Mutating a minibinder against L-2,4-diaminobutyric acid acetyltransferase

The target is bacterial L-2,4-diaminobutyric acid acetyltransferase.

Target sequence: MNFRHPTAEDGAAIWRIVRDSGVLDLNSSYCYLMMGHYFGDTCIVAEDPHTDPAANGDRLAGFIVGFRPPQDPATLFVWQVAVDPGHRGKGVGSRMLQALLAAQPAEEIHYIEATISPSNTASQALFRKAAATLKTDCSVSDLFLADMFPGSGEHEPEHRYRIGPFTLSNSANQ

Starting binder: LIVYLSALNDDGERLLRTRYDENGEAESFIDGDFDFDYSDFDDYEGLTMEVEWEEDNVEHMKFFSTVEEALAEVRELLAR

Structure prediction before any mutation:
């Protein structure tokens, strides 16, 4: 399994994984091109060299897209994370997050943040495990309440998961 | 302040959980058929200790490698 930063050329493969997940909100393909092009350094893709690209058009096993908020640059915000269904059960999500953190400037990142819906138990488990691995605090609080979303009220709230503070010098990277 | 202490295995299963109420009274319980107390975890491979509490509508979780570290956190929280 190869972990690398995406470019715009990965946008279609990332879009495919989101579509095939069946559980994530699918953004426009343009969104994923933008993330790869402008935010590649805060994103990661997992590539399986043994995957036949003729089957899916790509070799991606998973991705993380995220960014450092301009007003909170010590935080890595994880926007979406998914593992291709054919690669689940191998800890690819945790390995991608470790690779992403290892690629960050160690002195600059001290927090991970995500927004996670109550029904998304896989993401909840991923971030709780990350806090346990980093041996640090995780807090869960309101951020985007259900009534903040337009429409019929069908959208779940998005709870803020915030992990930290930590020092990357104590990671598996040492 | 109500504080929960849990011992977790590598798979995230709770092996033992203890609730400390506002008076410091502890009640321990087990999910499933596990027969543990906290002394069983001193050398438990893959142990994660979890301490949970809620304060001002924020849920907090802290994680430790050892029972001793986690109990020190519980004592600190209960002293508030």
């Amino acid at each position: 399994m190869n972990f690398r930063h995406p470019t715009a050329e990965d946008g279609a493969a990332i879009w495919r994984i989101v579509r095939d997940s069946g559980v994530l909100d699918l953004n426009s393909s343009y969104c994923y091109l933008m993330m790869g092009h402008y935010f590649g350094d805060t994103c990661i893709v997992a590539e399986d060299p043994h995957t036949d690209p003729a089957a899916n058009g790509d070799r991606l096993a998973g991705f993380i897209v995220g960014f450092r908020p301009p007003q909170d640059p010590a935080t890595l915000f994880v926007w979406q994370v998914a593992v291709d269904p054919g690669h689940r059960g191998k800890g690819v999500g945790s390995r991608m997050l470790q690779a992403l953190l290892a690629a960050q400037p160690a002195e600059e990142i001290h927090y991970i943040e995500a927004t996670i819906s109550p029904s998304n138990t896989a993401s909840q488990a991923l971030f709780r495990k990350a806090a346990a691995t980093l041996k640090t605090d995780c807090s869960v609080s309101d951020l985007f309440l259900a009534d903040m979303f337009p429409g019929s009220g069908e959208h779940e709230p998005e709870h803020r998961y915030r992990i930290g503070p930590f020092t990357l010098s104590n990671s598996a990277n040492q | 302040l109500i504080v929960y202490l849990s011992a977790l295995n590598d798979d995230g299963e709770r092996l033992l959980r203890t609730r400390y109420d506002e008076n410091g009274e502890a009640e321990s319980f087990i999910d499933g058929d596990f027969d543990f107390d906290y002394s069983d975890f001193d050398d438990y491979e893959g142990l994660t200790m979890e301490v949970e509490w809620e304060e001002d509508n924020v849920e907090h979780m802290k994680f430790f490698s050892t029972v001793e570290e986690a109990l020190a956190e519980v004592r600190e929280l209960l002293a508030r």

Every structure and binding effect described here is a computational prediction, not a measurement.

1. Problem: The starting binder is the first incumbent, or best design so far. Its Lys62, on the fifth strand, packs against target Asp137 and forms a salt bridge with it. What does K62D do? Solution: The mutant ranks lower, and no reliable bound structure emerges. Aspartate probably turns an attraction into a repulsion between two acids. Lys62 stays.

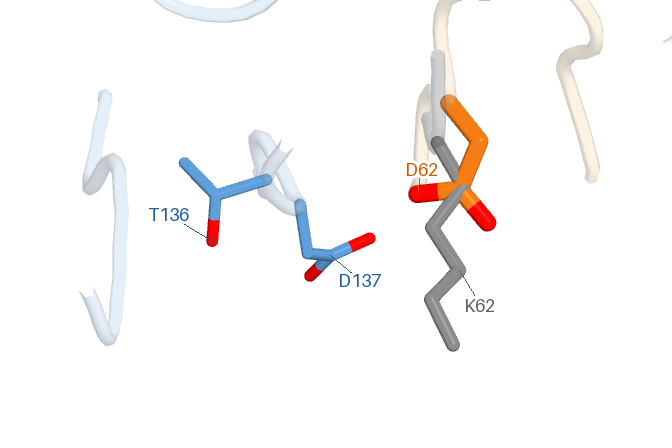
K62D beside target Thr136 and Asp137, with the old side chain in gray, the new one in orange and target residues in blue. Here and below, any dashes link polar atoms that lie close in one sampled model; the text follows the consensus of the predictions, so the two can differ.

2. Problem: In the binder's loops, Asp35 has no steady target contact and Ser65 only grazes target Lys135. How does D35N/S65D fare? Solution: Computed binding goes up sharply, and this mutant becomes the incumbent. Asp65 forms a salt bridge with Lys135, while Asn35 remains out of contact. Elsewhere, the binder's Gly12 backbone gains a hydrogen bond to target Arg128, and binder Arg14 and Phe63 now pack against that arginine. Binder Glu50 and Glu52 lose their salt bridges to it, and Val58 stops packing on target Ser141. The new charge pair is a plausible cause, but neither mutation is tested alone.

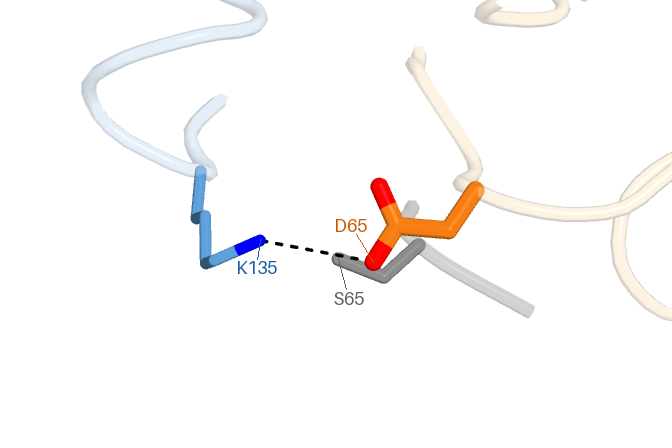
S65D with target Lys135.

3. Problem: Binder Glu59, on the fifth strand, packs against target Val140, and their backbones share a hydrogen bond. What follows from E59T? Solution: The predicted effect is positive, so Thr59 joins Asn35 and Asp65 in the incumbent. The backbone hydrogen bond survives, though the packing goes. No new contact explains the gain; threonine's preference for strands may steady the pairing with the target's strand.

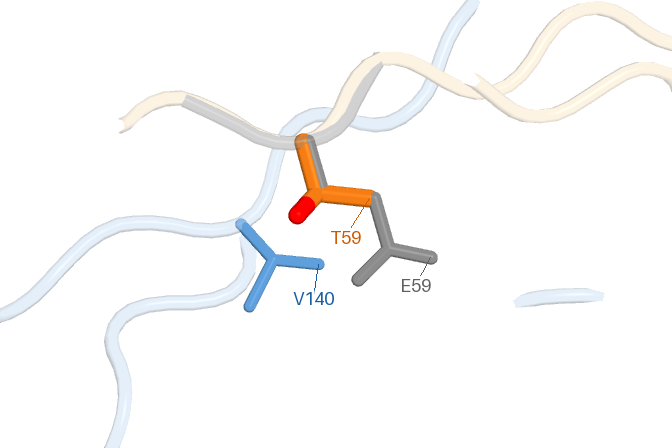
E59T with target Val140.

4. Problem: Binder Asp43 lies in a loop without steady target contact, and Val58, on the fifth strand, brushes target Ser139, Val140 and Ser141. Where does D43N/V58T rank? Solution: It ranks about level with the incumbent, which stays. Asn43 makes no lasting contact, and Thr58 brushes the same three residues, so the interface seems to register little of either mutation.

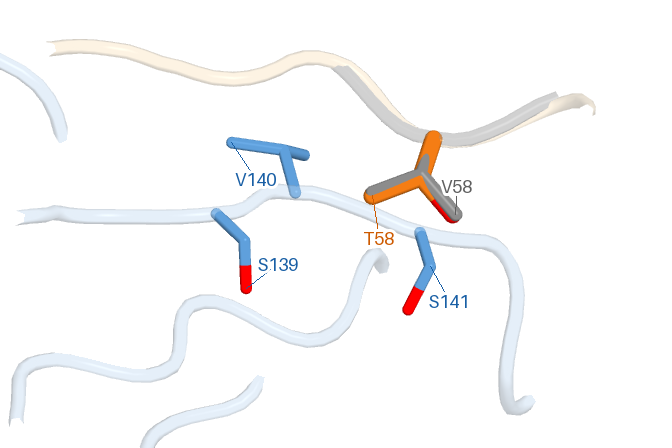
V58T, from the double mutant, with target Ser139, Val140 and Ser141.

5. Problem: What does V58T do alone, given binder Val58's light contact with target residues 139 to 141? Solution: Computed binding is essentially unchanged, and valine is retained. Threonine has a similar branched shape and makes the same glancing contacts. Exchanging a methyl for a hydroxyl apparently matters little at this edge.

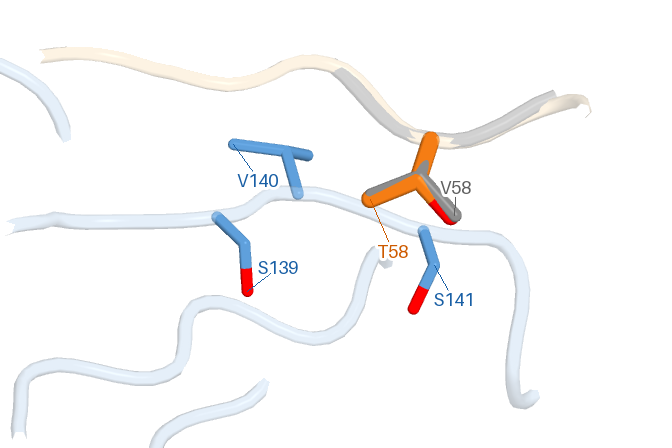
V58T with target Ser139, Val140 and Ser141.

6. Problem: Binder Phe63, on the fifth strand, packs against Arg128, Ala131 and Ala132 of a target helix and Cys138 of a target strand. What is the effect of F63M? Solution: The mutant is predicted to bind worse and is dropped. Met63 keeps the helix contacts but loses Cys138, although binder Met61 gains packing on target Val140. A broad, rigid ring probably fills the space between helix and strand better than a slim, flexible chain.

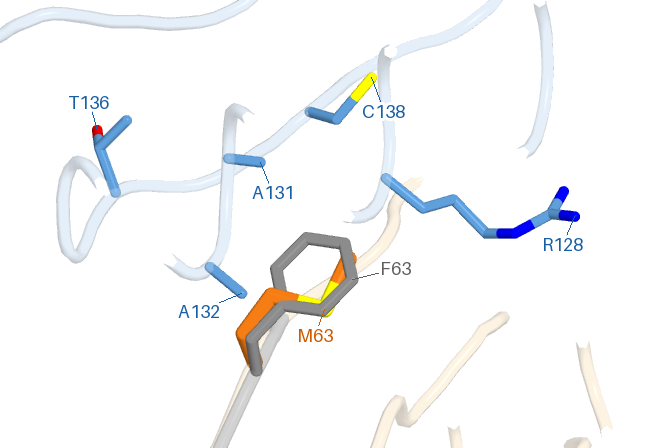
F63M among target Arg128, Ala131, Ala132, Thr136 and Cys138.

7. Problem: Neither binder Asp37, in a loop, nor Trp53, on the fourth strand, steadily touches the target. How does D37S/W53Y compare? Solution: The ranking hardly moves, and the incumbent stands. Ser37 and Tyr53 also stay out of contact, which likely explains why losing a charge and shrinking a ring count for little.

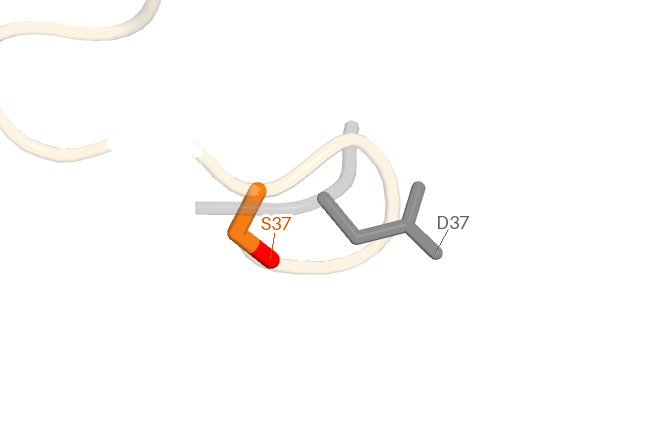
D37S, with no target residue near enough to draw.

8. Problem: Binder Thr18, on the second strand, and Ser39, in a loop, have no regular partner on the target. What comes of T18A/S39D? Solution: The predicted effect is neutral, and neither mutation is kept. Both new residues remain off the interface, so the added acid has no evident target charge to pair with.

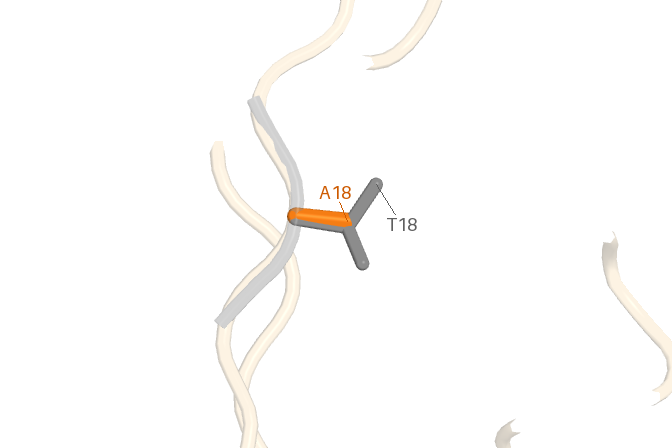
T18A, from T18A/S39D, with no target residue in drawing range.

9. Problem: Binder Arg14, in a loop, packs against target Arg128 despite their like charges, and Glu50, on the fourth strand, just reaches the same residue. What happens with R14E/E50R? Solution: The mutant ranks far worse and is discarded. Glu14 finds no steady contact, while Arg50 puts a positive charge near Arg128. Binder Gly12 loses its hydrogen bond, and Phe63 loses its packing on Arg128 and Cys138. New packing of binder Val58 on target Ser141, and of Asp65 on target Lys135, does not compensate. The arrangement around Arg128 seems disrupted, though either mutation could be responsible.

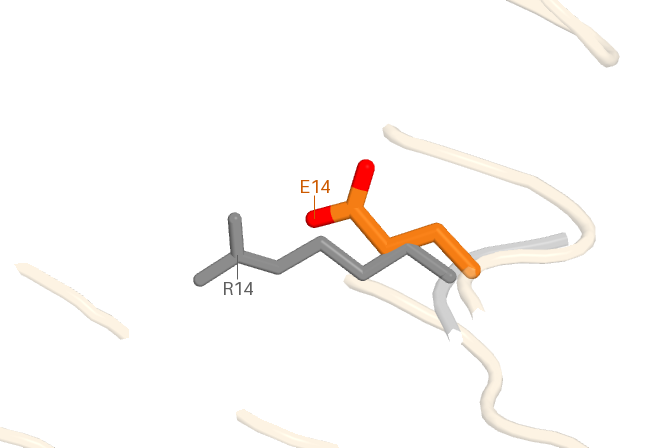
R14E, with the old binder laid onto the new pose and no target residue close enough to draw.

10. Problem: Binder Glu25, on the third strand, makes no steady target contact. How does the charge reversal E25K fare? Solution: It is predicted to bind about as well as the incumbent, which remains. Lys25 has no target partner either, so the charge here seems to matter little.

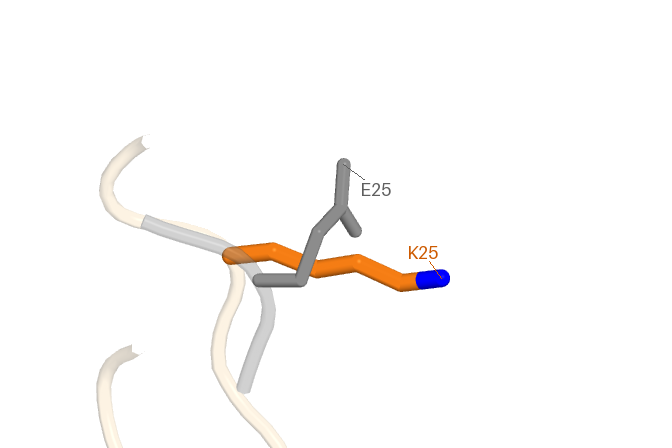
E25K, with no target residue near enough to show.

11. Problem: Binder Arg14 rests against target Arg128. Met61, on the binder's fifth strand, packs on Arg128 and Cys138 and shares a backbone hydrogen bond with Cys138. What does R14K/M61R do? Solution: Computed binding goes down steeply, and the mutant is set aside with no dependable bound structure. Arg61 may force a positive charge into a snug site beside Arg128, and Lys14 lacks arginine's flat end group for stacking. The two effects cannot be separated.

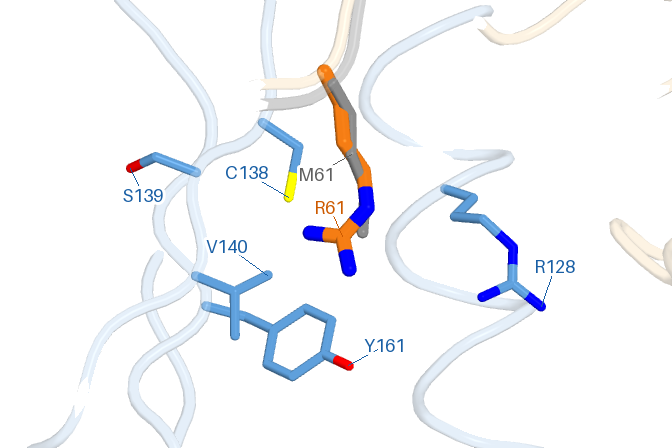
M61R, laid onto the earlier design's pose, with target Arg128, Cys138, Ser139, Val140 and Tyr161.

12. Problem: Binder Arg14 and Phe63 both pack on target Arg128, and Phe63 also meets Ala131, Ala132 and Cys138. Where does R14E/F63L rank? Solution: It ranks much lower, leaving the incumbent in place. The complex cannot be modelled with confidence. Leucine, like methionine, may be a poor substitute for the ring, but R14E also appears in mutant 9 and could account for the loss.

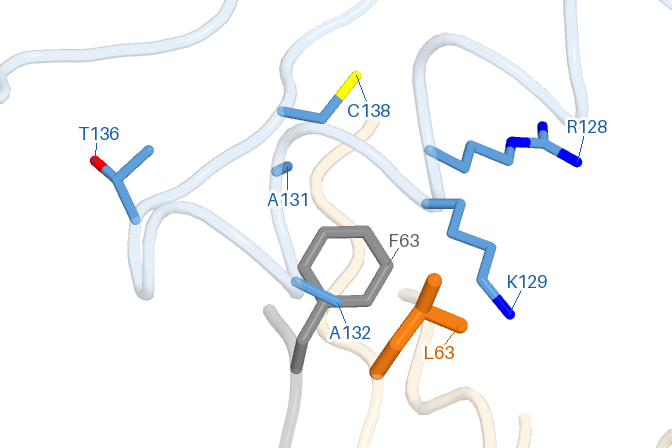
F63L among target Arg128, Lys129, Ala131, Ala132, Thr136 and Cys138.

13. Problem: Binder Leu8, on the first strand, grazes target Arg128, and Lys62 packs on target Asp137. What is the result of L8W/K62Y? Solution: The predicted effect is strongly negative, so neither mutation is carried forward. Yet new contacts form: Trp8 packs on Arg128, and Tyr62 packs on target Lys135, Thr136 and Asp137 and hydrogen-bonds to the Lys135 backbone. Binder Glu50 regains its salt bridge with Arg128, and His60 hydrogen-bonds to Asp137. However, binder Gly12 and Arg14 lose their hold on Arg128. That loss, or the missing positive charge beside Asp137, may outweigh the additions.

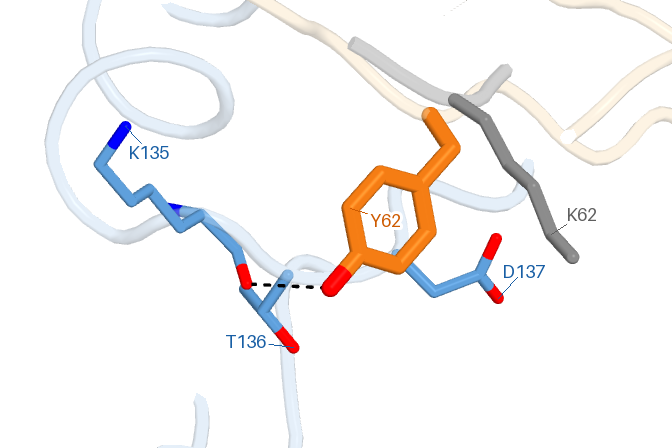
K62Y with target Lys135, Thr136 and Asp137.

14. Problem: Binder Leu8 lightly touches target Arg128, as Val58 does target Ser139, Val140 and Ser141. How does L8F/V58A compare? Solution: This mutant is predicted to bind much worse and is not adopted. Phe8 still only grazes Arg128, and Ala58 no longer reaches Ser139. As in mutant 13, Gly12 and Arg14 let go of Arg128. An aromatic ring at position 8 may displace their loop, although both mutants carry a second mutation.

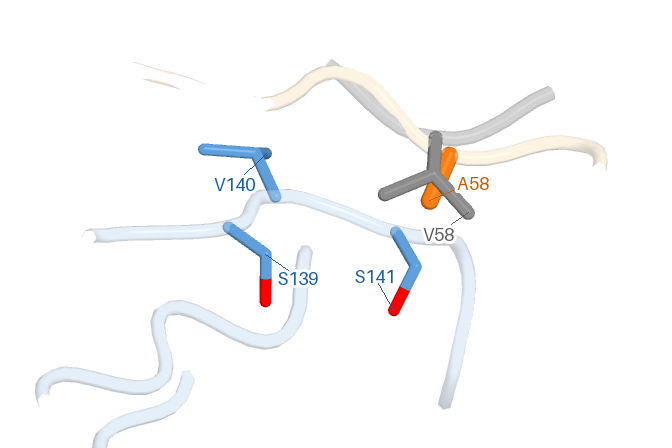
V58A with target Ser139, Val140 and Ser141.

15. Problem: Binder Asn57, in the loop before the fifth strand, skims target Val140 and Ser141. What does N57G change? Solution: The mutant ranks about the same, and Asn57 stays. Glycine keeps both faint contacts, suggesting that the asparagine side chain contributes little.

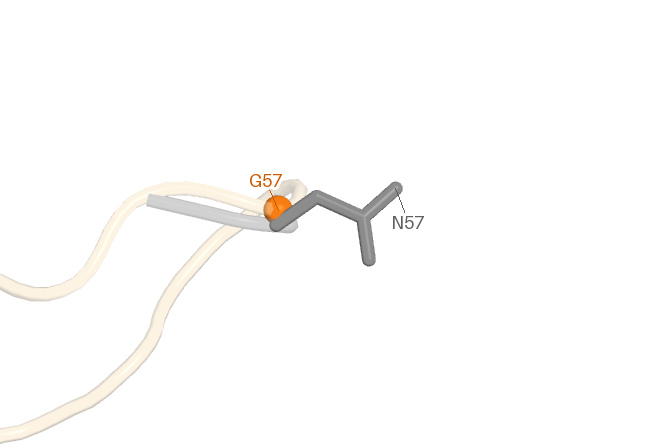
N57G, with no target residue close enough to draw.

16. Problem: Binder Thr18 and the loop residue Asp31 both lack steady target contacts. What follows from T18A/D31S? Solution: Computed binding holds roughly steady, and the incumbent is kept. Ala18 and Ser31 gain no contacts, so the smaller side chains probably leave the interface undisturbed.

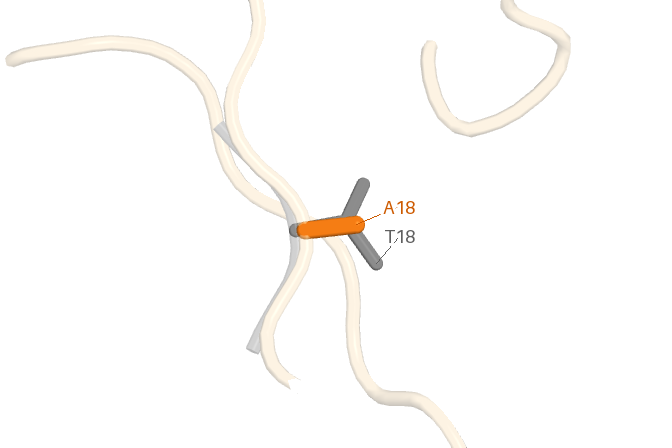
T18A, from T18A/D31S, with no target residue nearby to draw.

The best design overall is mutant 3, carrying D35N/E59T/S65D. It ranks far higher than the starting binder, and its interface is predicted with confidence.

Final binder: LIVYLSALNDDGERLLRTRYDENGEAESFIDGDFNFDYSDFDDYEGLTMEVEWEEDNVTHMKFFDTVEEALAEVRELLAR

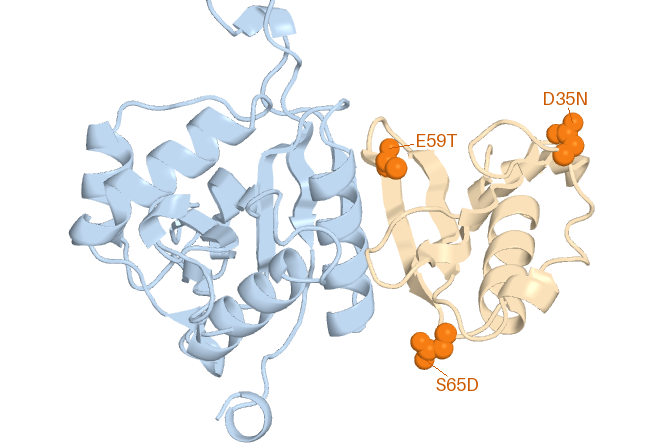
The whole final complex, with the target in pale blue, the binder in pale orange and side chains that differ from the start as orange spheres.

The predictions favor a binder strand that pairs with the target's strand, through backbone hydrogen bonds from binder position 59 to Val140 and from 61 to Cys138. They prefer threonine to glutamate at 59, and an aromatic ring at 63 between the target's helix and Cys138. The best design also has a flexible, nonpolar methionine at 61, a lysine at 62 beside target Asp137, and an acid at 65 facing target Lys135. Its Gly12 backbone and Arg14 side chain hold target Arg128, and every mutant that loses this grip ranks far lower.

The predictions argue against an acid at binder position 62 and methionine at 63. Less certainly, since these come only from double mutants, they argue against replacing Arg14, placing arginine at 50 or 61, or putting an aromatic ring at 8. Glycine at 57 and threonine at 58 are tolerated, and the mutants altered only away from the interface bring no predicted gain.